Researcher: The target is a DUF2007 domain-containing protein from Pseudomonadota: MRVVLTSNNLVQLSFLTALLADAGIEAIVLDTHTSIAEGSAGAIPRRLMVESDDFDRACAVLRDAGEL

The starting nanobody, numbered sequentially like the target, is: QVQLQESGGGLVQPGGSLRLSCAASGGTLSDGNTSWVRQAPGEGREWVSSILRNGDRTFYADSVKGRFTIARDNVKNTLYLLMDSLKSDDTAVYYCAKGERVGGEPSEMHWGQGTQVTVSS

Here is the predicted structure of the unmutated complex.
């Protein structure tokens, strides 16, 4: 799995997941729920991840849609 | 600068239907990506559906796929969300949004004031 982007914007992440799915690319979002430093300033961004074999294609799909 | 105003919300029974409207003034909807985003009480904003500036590409969150339909009428400069088979989990304030990117930061987008949808028996 490789990280395509990190974001705190759940609207963005949900849309990008749907955009990739439309292109036949499975993506997962790993959140920061396993907070080790809960008292830290700011949240750790969520990660949008795809299989390594899909990474270049995923980036191309997002870029073509104007989202990267 | 575009101004967006949602309407069409209300109280409906489970299994019911509603049509939301988002009228635009001071700008054109079709030159940007337009979306519906909802927020339930005590929760963050949840992306629901988008229609891209190309007009033919529509996307839906898994939670609404098959039940909701997004449409844009360029003559009326209005975005619609047709909601069928409504469930209690659909209860939220529904916002219309326009921007260069669907995934843009909220400060980079234009938002309406929202319309309340309540699904309850």
């Amino acid at each position: 799995m490789r990280v395509v982007l990190t974001s705190n914007n759940l609207v963005q992440l949900s849309f990008l997941t749907a955009l990739l799915a439309d292109a036949g690319i499975e993506a997962i979002v790993l959140d920061t729920h396993t907070s080790i430093a809960e008292g830290s300033a700011g949240a750790i961004p969520r990660r949008l991840m795809v299989e390594s074999d899909d990474f270049d294609r995923a980036c191309a799909v997002l870029r073509d849609a104007g989202e990267l | 600068q575009v101004q967006l105003q949602e309407s069409g919300g209300g109280l409906v029974q489970p299994g019911g239907s509603l049509r939301l409207s988002c009228a635009a003034s001071g700008g054109t909807l079709s030159d940007g990506n337009t979306s519906w985003v909802r927020q339930a009480p005590g929760e963050g904003r949840e992306w629901v559906s988008s229609i891209l500036r190309n007009g033919d590409r529509t996307f839906y969150a898994d939670s609404v796929k098959g039940r909701f339909t997004i449409a844009r009428d360029n003559v009326k400069n209005t975005l619609y969300l047709l909601m069928d088979s409504l469930k209690s989990d659909d209860t939220a304030v529904y916002y219309c949004a326009k921007g260069e990117r669907v995934g843009g930061e909220p400060s980079e987008m234009h938002w309406g004031q929202g319309t309340q949808v309540t699904v309850s028996s």

Modeller: All structures and binding outcomes here are computed, not measured.

Researcher: What happens with binder Asn33 to Gln and Val102 to Ser? Asn33 grazes target Glu67, while Val102 rests on target Phe15 and hydrogen-bonds to Glu67 through its backbone.

Modeller: The candidate greatly underperforms the start in silico, with no reliable placement on the target. Losing valine's nonpolar contact may contribute, but the replacements aren't separated.

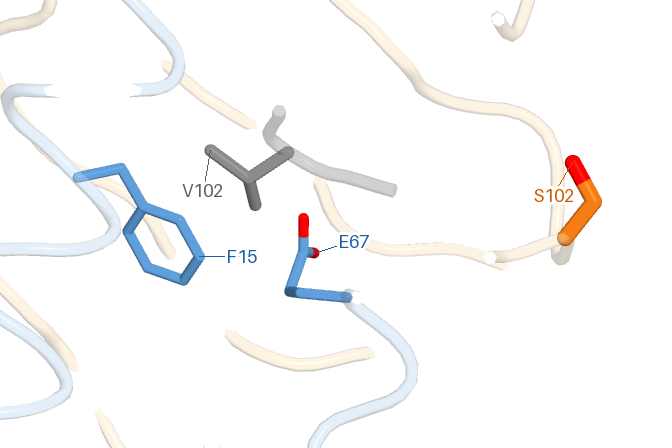
Val102 to Ser on the earlier pose, near target Phe15 and Glu67 (old side chain gray, new orange, target blue). The close-ups each come from a single predicted structure, whose polar contacts are dashed; the discussion ignores those that don't recur across predictions.

Researcher: And Leu52 to Val with Phe59 to Tyr, in CDR2? Leu52 skims target Phe15; Phe59 lies against target Phe15, Leu19 and Asp22.

Modeller: Binding is far less likely than for the start, by the model. No dependable pose emerges; tyrosine's hydroxyl may suit that largely hydrophobic patch poorly.

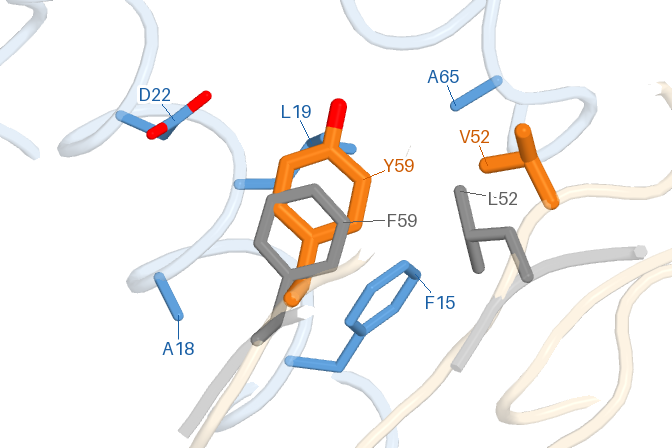
Phe59 to Tyr and Leu52 to Val, with target Phe15, Leu19 and Asp22.

Researcher: What about Arg101 to Asn and Val102 to Arg, in CDR3? Both originals contact target Glu67, and Val102 also meets Phe15.

Modeller: The pair is predicted to be tolerated without gain, so the start remains the current lead. Neither new residue holds a contact, but the pose shifts and binder Arg53 hydrogen-bonds to target Ala65's backbone, perhaps compensating.

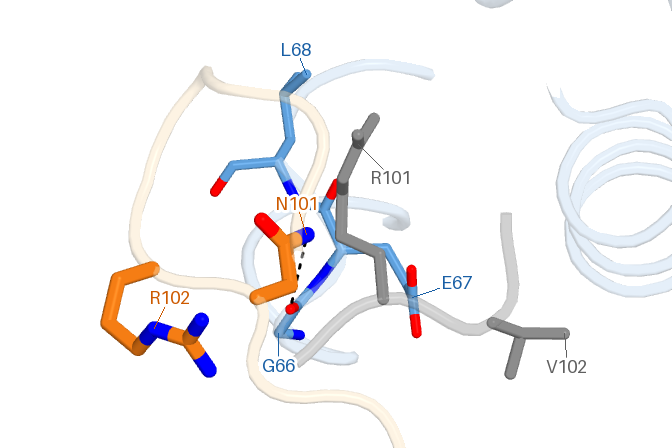
Arg101 to Asn and Val102 to Arg in the new pose, beside target Gly66, Glu67 and Leu68.

Researcher: And Leu52 to Val alone, at the edge of target Phe15?

Modeller: The modelled interaction gets weaker. Valine makes no lasting contact, probably because it is too short.

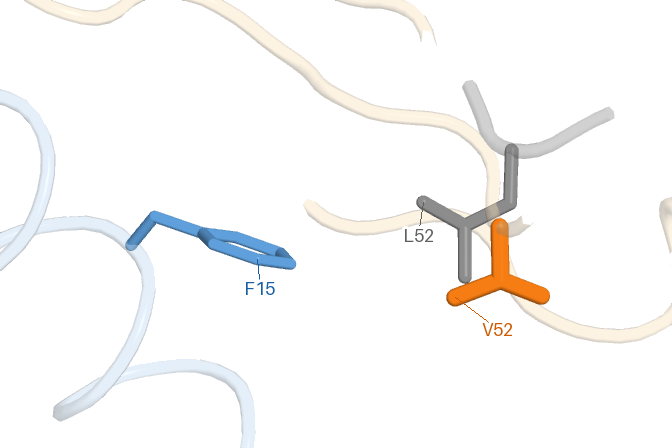
Leu52 to Val beside target Phe15.

Researcher: How do Arg53 to Tyr and Gly103 to Pro fare? Arg53 has no stable contact; Gly103 brushes target Asn9, Gln12 and Glu67.

Modeller: This candidate outperforms the start in silico and becomes the current lead. In a shifted pose, Tyr53 lies on target Ala65 and hydrogen-bonds to Asp64's backbone, while Pro103 holds no contact. Binder Arg101 moves from target Glu67 to Gly66, and binder Val102 loses its earlier contacts. Tyrosine plausibly anchors CDR2, though proline's stiffening of CDR3 could also matter.

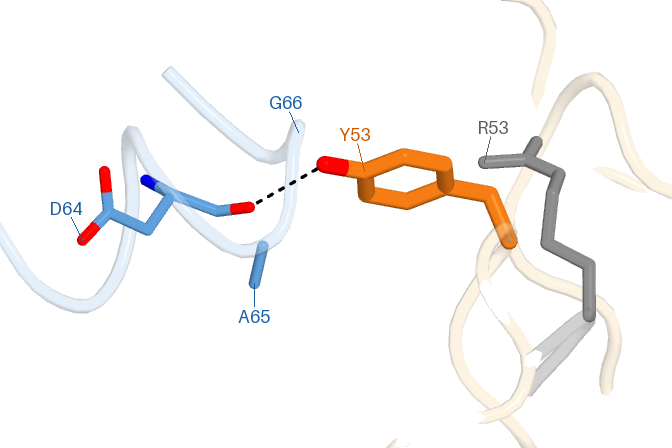
Arg53 to Tyr with target Asp64, Ala65 and Gly66.

Researcher: What about Ser50 to Leu and Leu52 to Phe? The originals sit against target Phe15 and Ala65, respectively.

Modeller: Together they are predicted to be severely damaging. The binder finds no convincing position, possibly because the larger side chains crowd the interface.

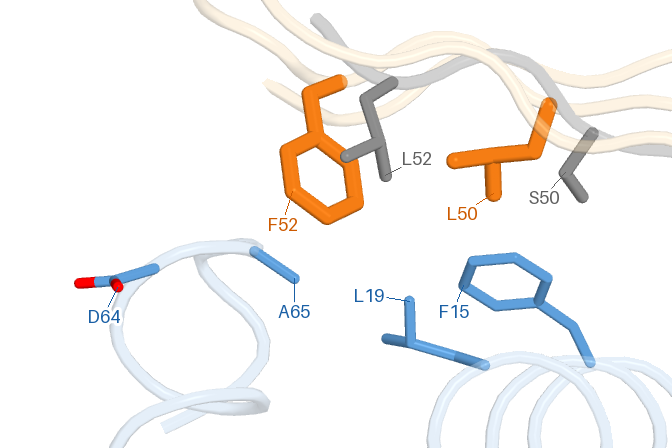
Ser50 to Leu and Leu52 to Phe near target Phe15 and Ala65.

Researcher: And just Leu52 to Met, where leucine meets target Ala65?

Modeller: It underperforms the current lead in silico. Methionine still touches Ala65, so the contacts don't explain the drop.

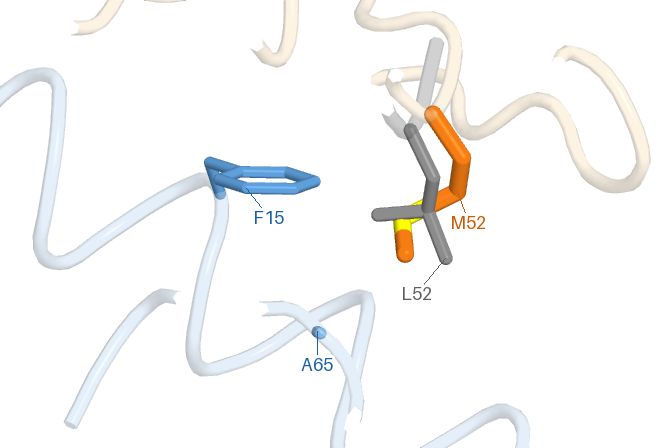
Leu52 to Met with target Phe15 and Ala65.

Researcher: What of Ser50 to Arg with Tyr53 to Asn? Ser50 touches target Phe15, and Tyr53 holds target Asp64 and Ala65.

Modeller: The modelled interaction gets much weaker, and the pose is uncertain. A long, charged arginine probably fits badly against Phe15, and losing tyrosine may add to that.

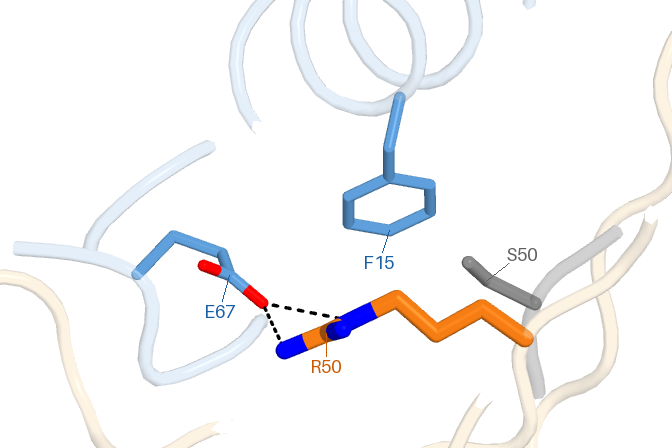
Ser50 to Arg near target Phe15 and Glu67.

Researcher: And Phe59 to Val? The ring now covers target Phe15, Ala18, Leu19 and Asp22.

Modeller: That replacement is predicted to be advantageous and is carried forward. Val59 keeps Ala18 and Leu19, and binder Leu52 gains Phe15. Binder Arg57 loses a salt bridge to target Asp22, and binder Arg101 leaves target Gly66. A smaller hydrophobic group may let CDR2 settle better against the helix.

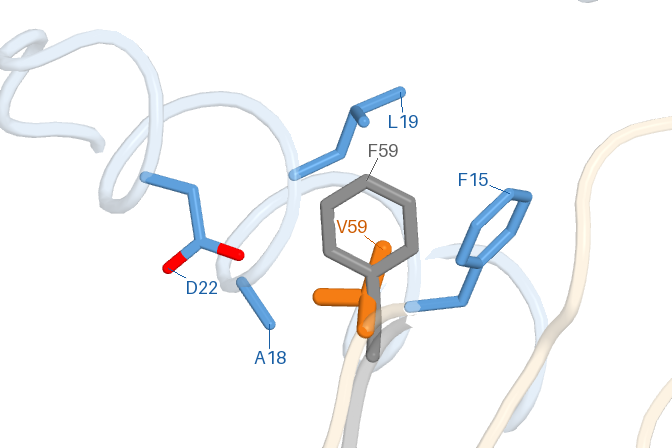
Phe59 to Val facing target Phe15, Ala18, Leu19 and Asp22.

Researcher: How about Asn33 to Arg and Thr58 to Val? Asn33, in CDR1, now touches target Phe15 and hydrogen-bonds to Glu67 and Ala65's backbone. Thr58 grazes target Asp22.

Modeller: This candidate is much less likely to bind, by the model. Arg33 keeps Phe15 and forms a salt bridge with Glu67, but the Ala65 bond goes, as does binder Tyr53's bond to target Asp64. Val58 stays peripheral. Charge pairing apparently cannot replace those bonds to the target's backbone.

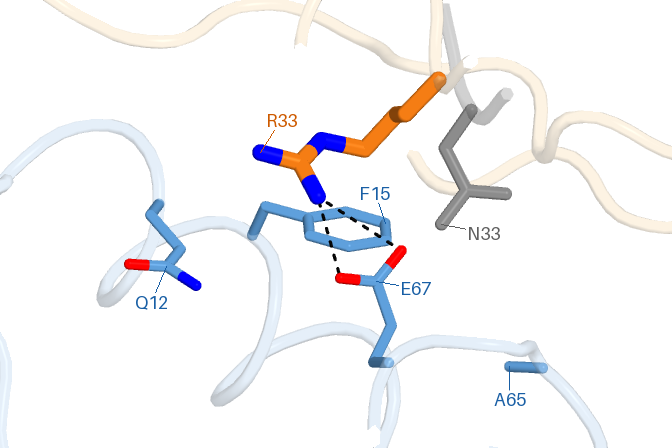
Asn33 to Arg among target Gln12, Phe15, Ala65 and Glu67.

Researcher: And Asn33 to Phe with Tyr53 to Glu? Between them, the originals touch target Phe15 and bond to Asp64, Ala65 and Glu67.

Modeller: The pair heavily underperforms in silico, without a trustworthy pose. Phenylalanine cannot make asparagine's side-chain hydrogen bonds, and this acidic stretch may repel glutamate.

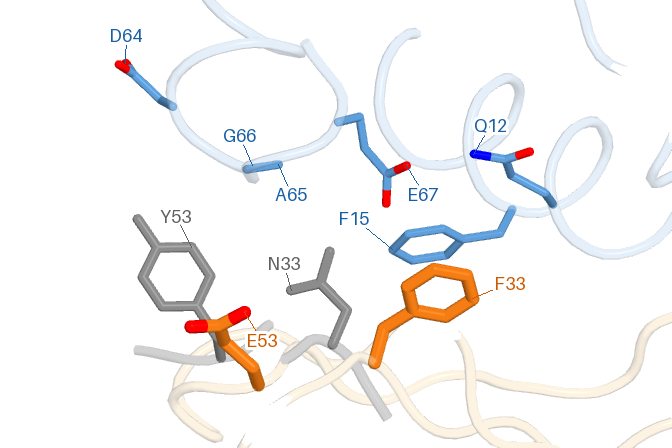
Asn33 to Phe and Tyr53 to Glu, with target Phe15, Asp64, Ala65 and Glu67.

Researcher: What about Tyr53 to Ala and Arg57 to Gly? Tyr53 engages target Asp64 and Ala65; Arg57 just reaches target Leu19 and Val61.

Modeller: They are predicted to be very damaging. Neither new residue maintains contact, although binder Arg101 regains target Gly66. Lost tyrosine packing and a floppier CDR2 could both contribute.

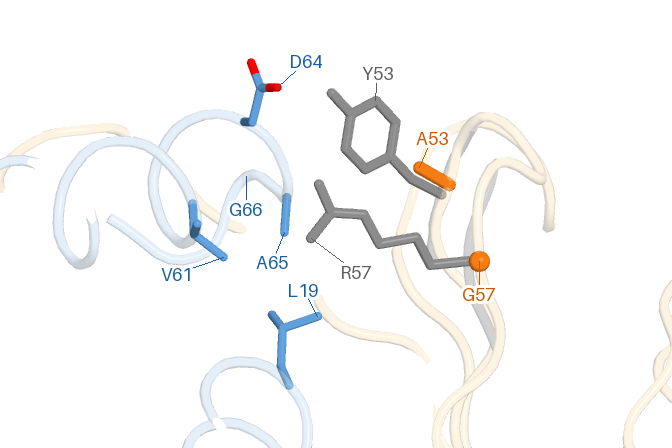
Tyr53 to Ala and Arg57 to Gly near target Leu19, Val61, Asp64 and Ala65.

Researcher: And Arg101 to Pro with Met109 to Trp? These CDR3 residues lightly touch target Gly66 and Asn9, respectively.

Modeller: The modelled interaction gets stronger, making this the current lead. Trp109 spreads over target Asn9, Val11 and Gln12, and binder Trp111 gains Val11. Pro101 has no persistent contact, so the broad ring is the likelier cause, though neither replacement is isolated.

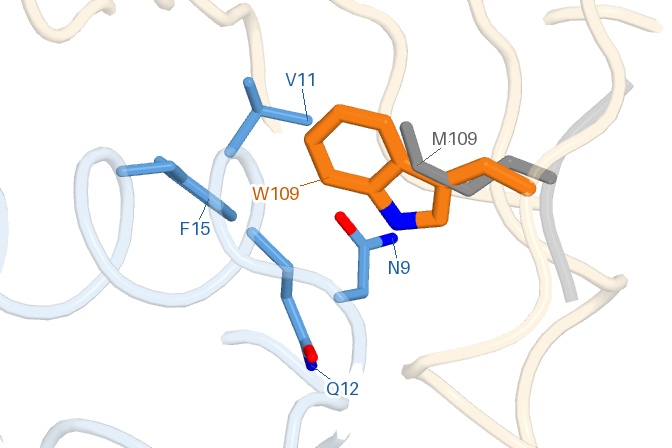
Met109 to Trp with target Asn9, Val11, Gln12 and Phe15.

Researcher: How do Thr58 to Lys and Trp109 to Thr compare? Thr58 skims target Asp22; Trp109 covers target Asn9, Val11 and Gln12.

Modeller: Binding becomes less likely, by the model. Thr109 loses those contacts and binder Trp111 leaves Val11. Lys58 only brushes Asp22, which binder Val59 now contacts. Threonine seems too small to fill tryptophan's place.

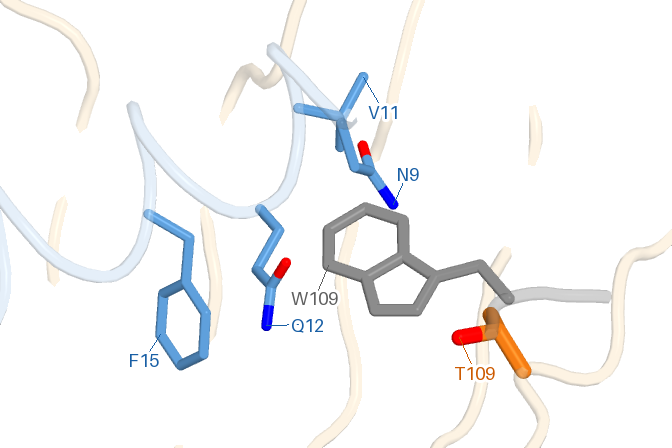
Trp109 to Thr beside target Asn9, Val11 and Gln12.

Researcher: What about Tyr53 to Asn and Pro106 to Arg? Tyr53 leans on target Ala65, and Pro106 on target Glu67.

Modeller: The candidate underperforms the current lead in silico. Asn53 scarcely reaches Ala65, Arg106 finds no steady partner, and binder Val59 loses a contact with target Phe15. Reduced packing is a plausible cause.

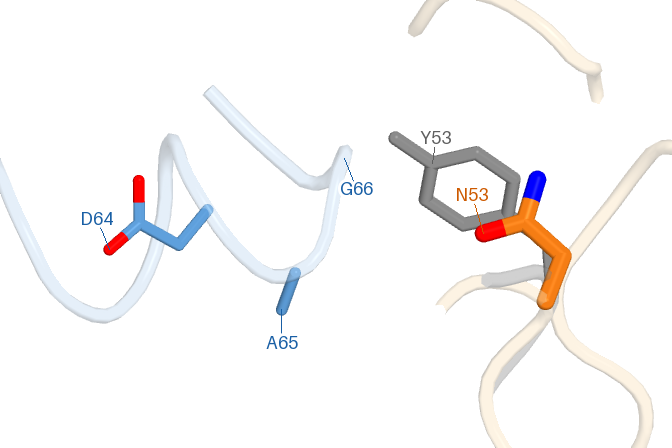
Tyr53 to Asn near target Asp64, Ala65 and Gly66.

Researcher: And Arg57 to Met with Trp109 to His? Arg57 grazes target Leu19, while Trp109 spans target Asn9, Val11 and Gln12.

Modeller: The modelled interaction gets far weaker, with no settled pose. Histidine's smaller, more polar ring may cover that patch poorly, though Met57 could share the blame.

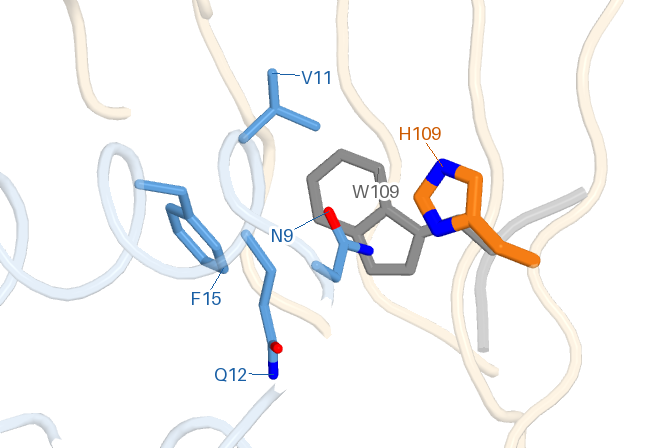
Trp109 to His on the earlier pose, with target Asn9, Val11 and Gln12.

Researcher: What of Ser50 to Glu and Ser107 to Lys? Ser50 adjoins target Phe15; Ser107's backbone hydrogen-bonds to target Asn9.

Modeller: These are predicted to be highly damaging, and the binder cannot be placed reliably. Either serine's site may lack room for a long, charged side chain.

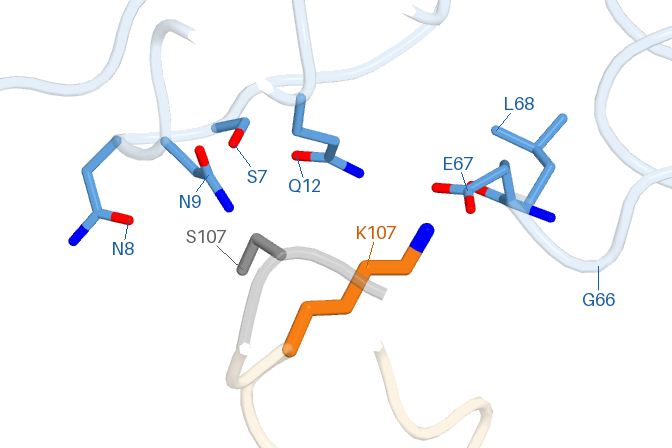
Ser107 to Lys on the earlier pose, near target Asn9, Gln12 and Glu67.

Researcher: Which design is best overall?

Modeller: The one carrying Arg53 to Tyr, Phe59 to Val, Arg101 to Pro, Gly103 to Pro and Met109 to Trp, which far outperforms the start in silico and has a confidently predicted interface: QVQLQESGGGLVQPGGSLRLSCAASGGTLSDGNTSWVRQAPGEGREWVSSILYNGDRTVYADSVKGRFTIARDNVKNTLYLLMDSLKSDDTAVYYCAKGEPVPGEPSEWHWGQGTQVTVSS

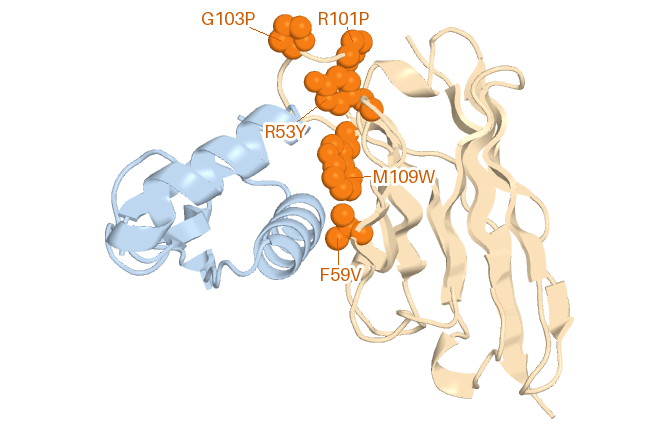
The final complex, with the target pale blue, the binder pale orange and the changed side chains as orange spheres.

Researcher: So what does this target want from a binder?

Modeller: The predictions favor hydrophobic cover for the target helix bearing Val11, Phe15, Ala18 and Leu19. The binder supplies framework Val37, Trp47 and Trp111, leucine at 52, a compact valine at 59 and a large aromatic at 109, with a small serine at 50 beside target Phe15.

Around that core, they favor binder Tyr53 against target Ala65, plus well-placed polar groups. Binder Asn33 hydrogen-bonds to target Ala65 and Glu67, binder Asn54 to target Asp64's backbone, and binder Ser107's backbone to target Asn9. Binder Lys65 forms a salt bridge with target Asp22.

They disfavor valine or methionine at binder position 52. Less certainly, since these replacements come in pairs, they argue against bulk or charge at 33, 50 and 107, and against smaller side chains in place of Tyr53 or Trp109.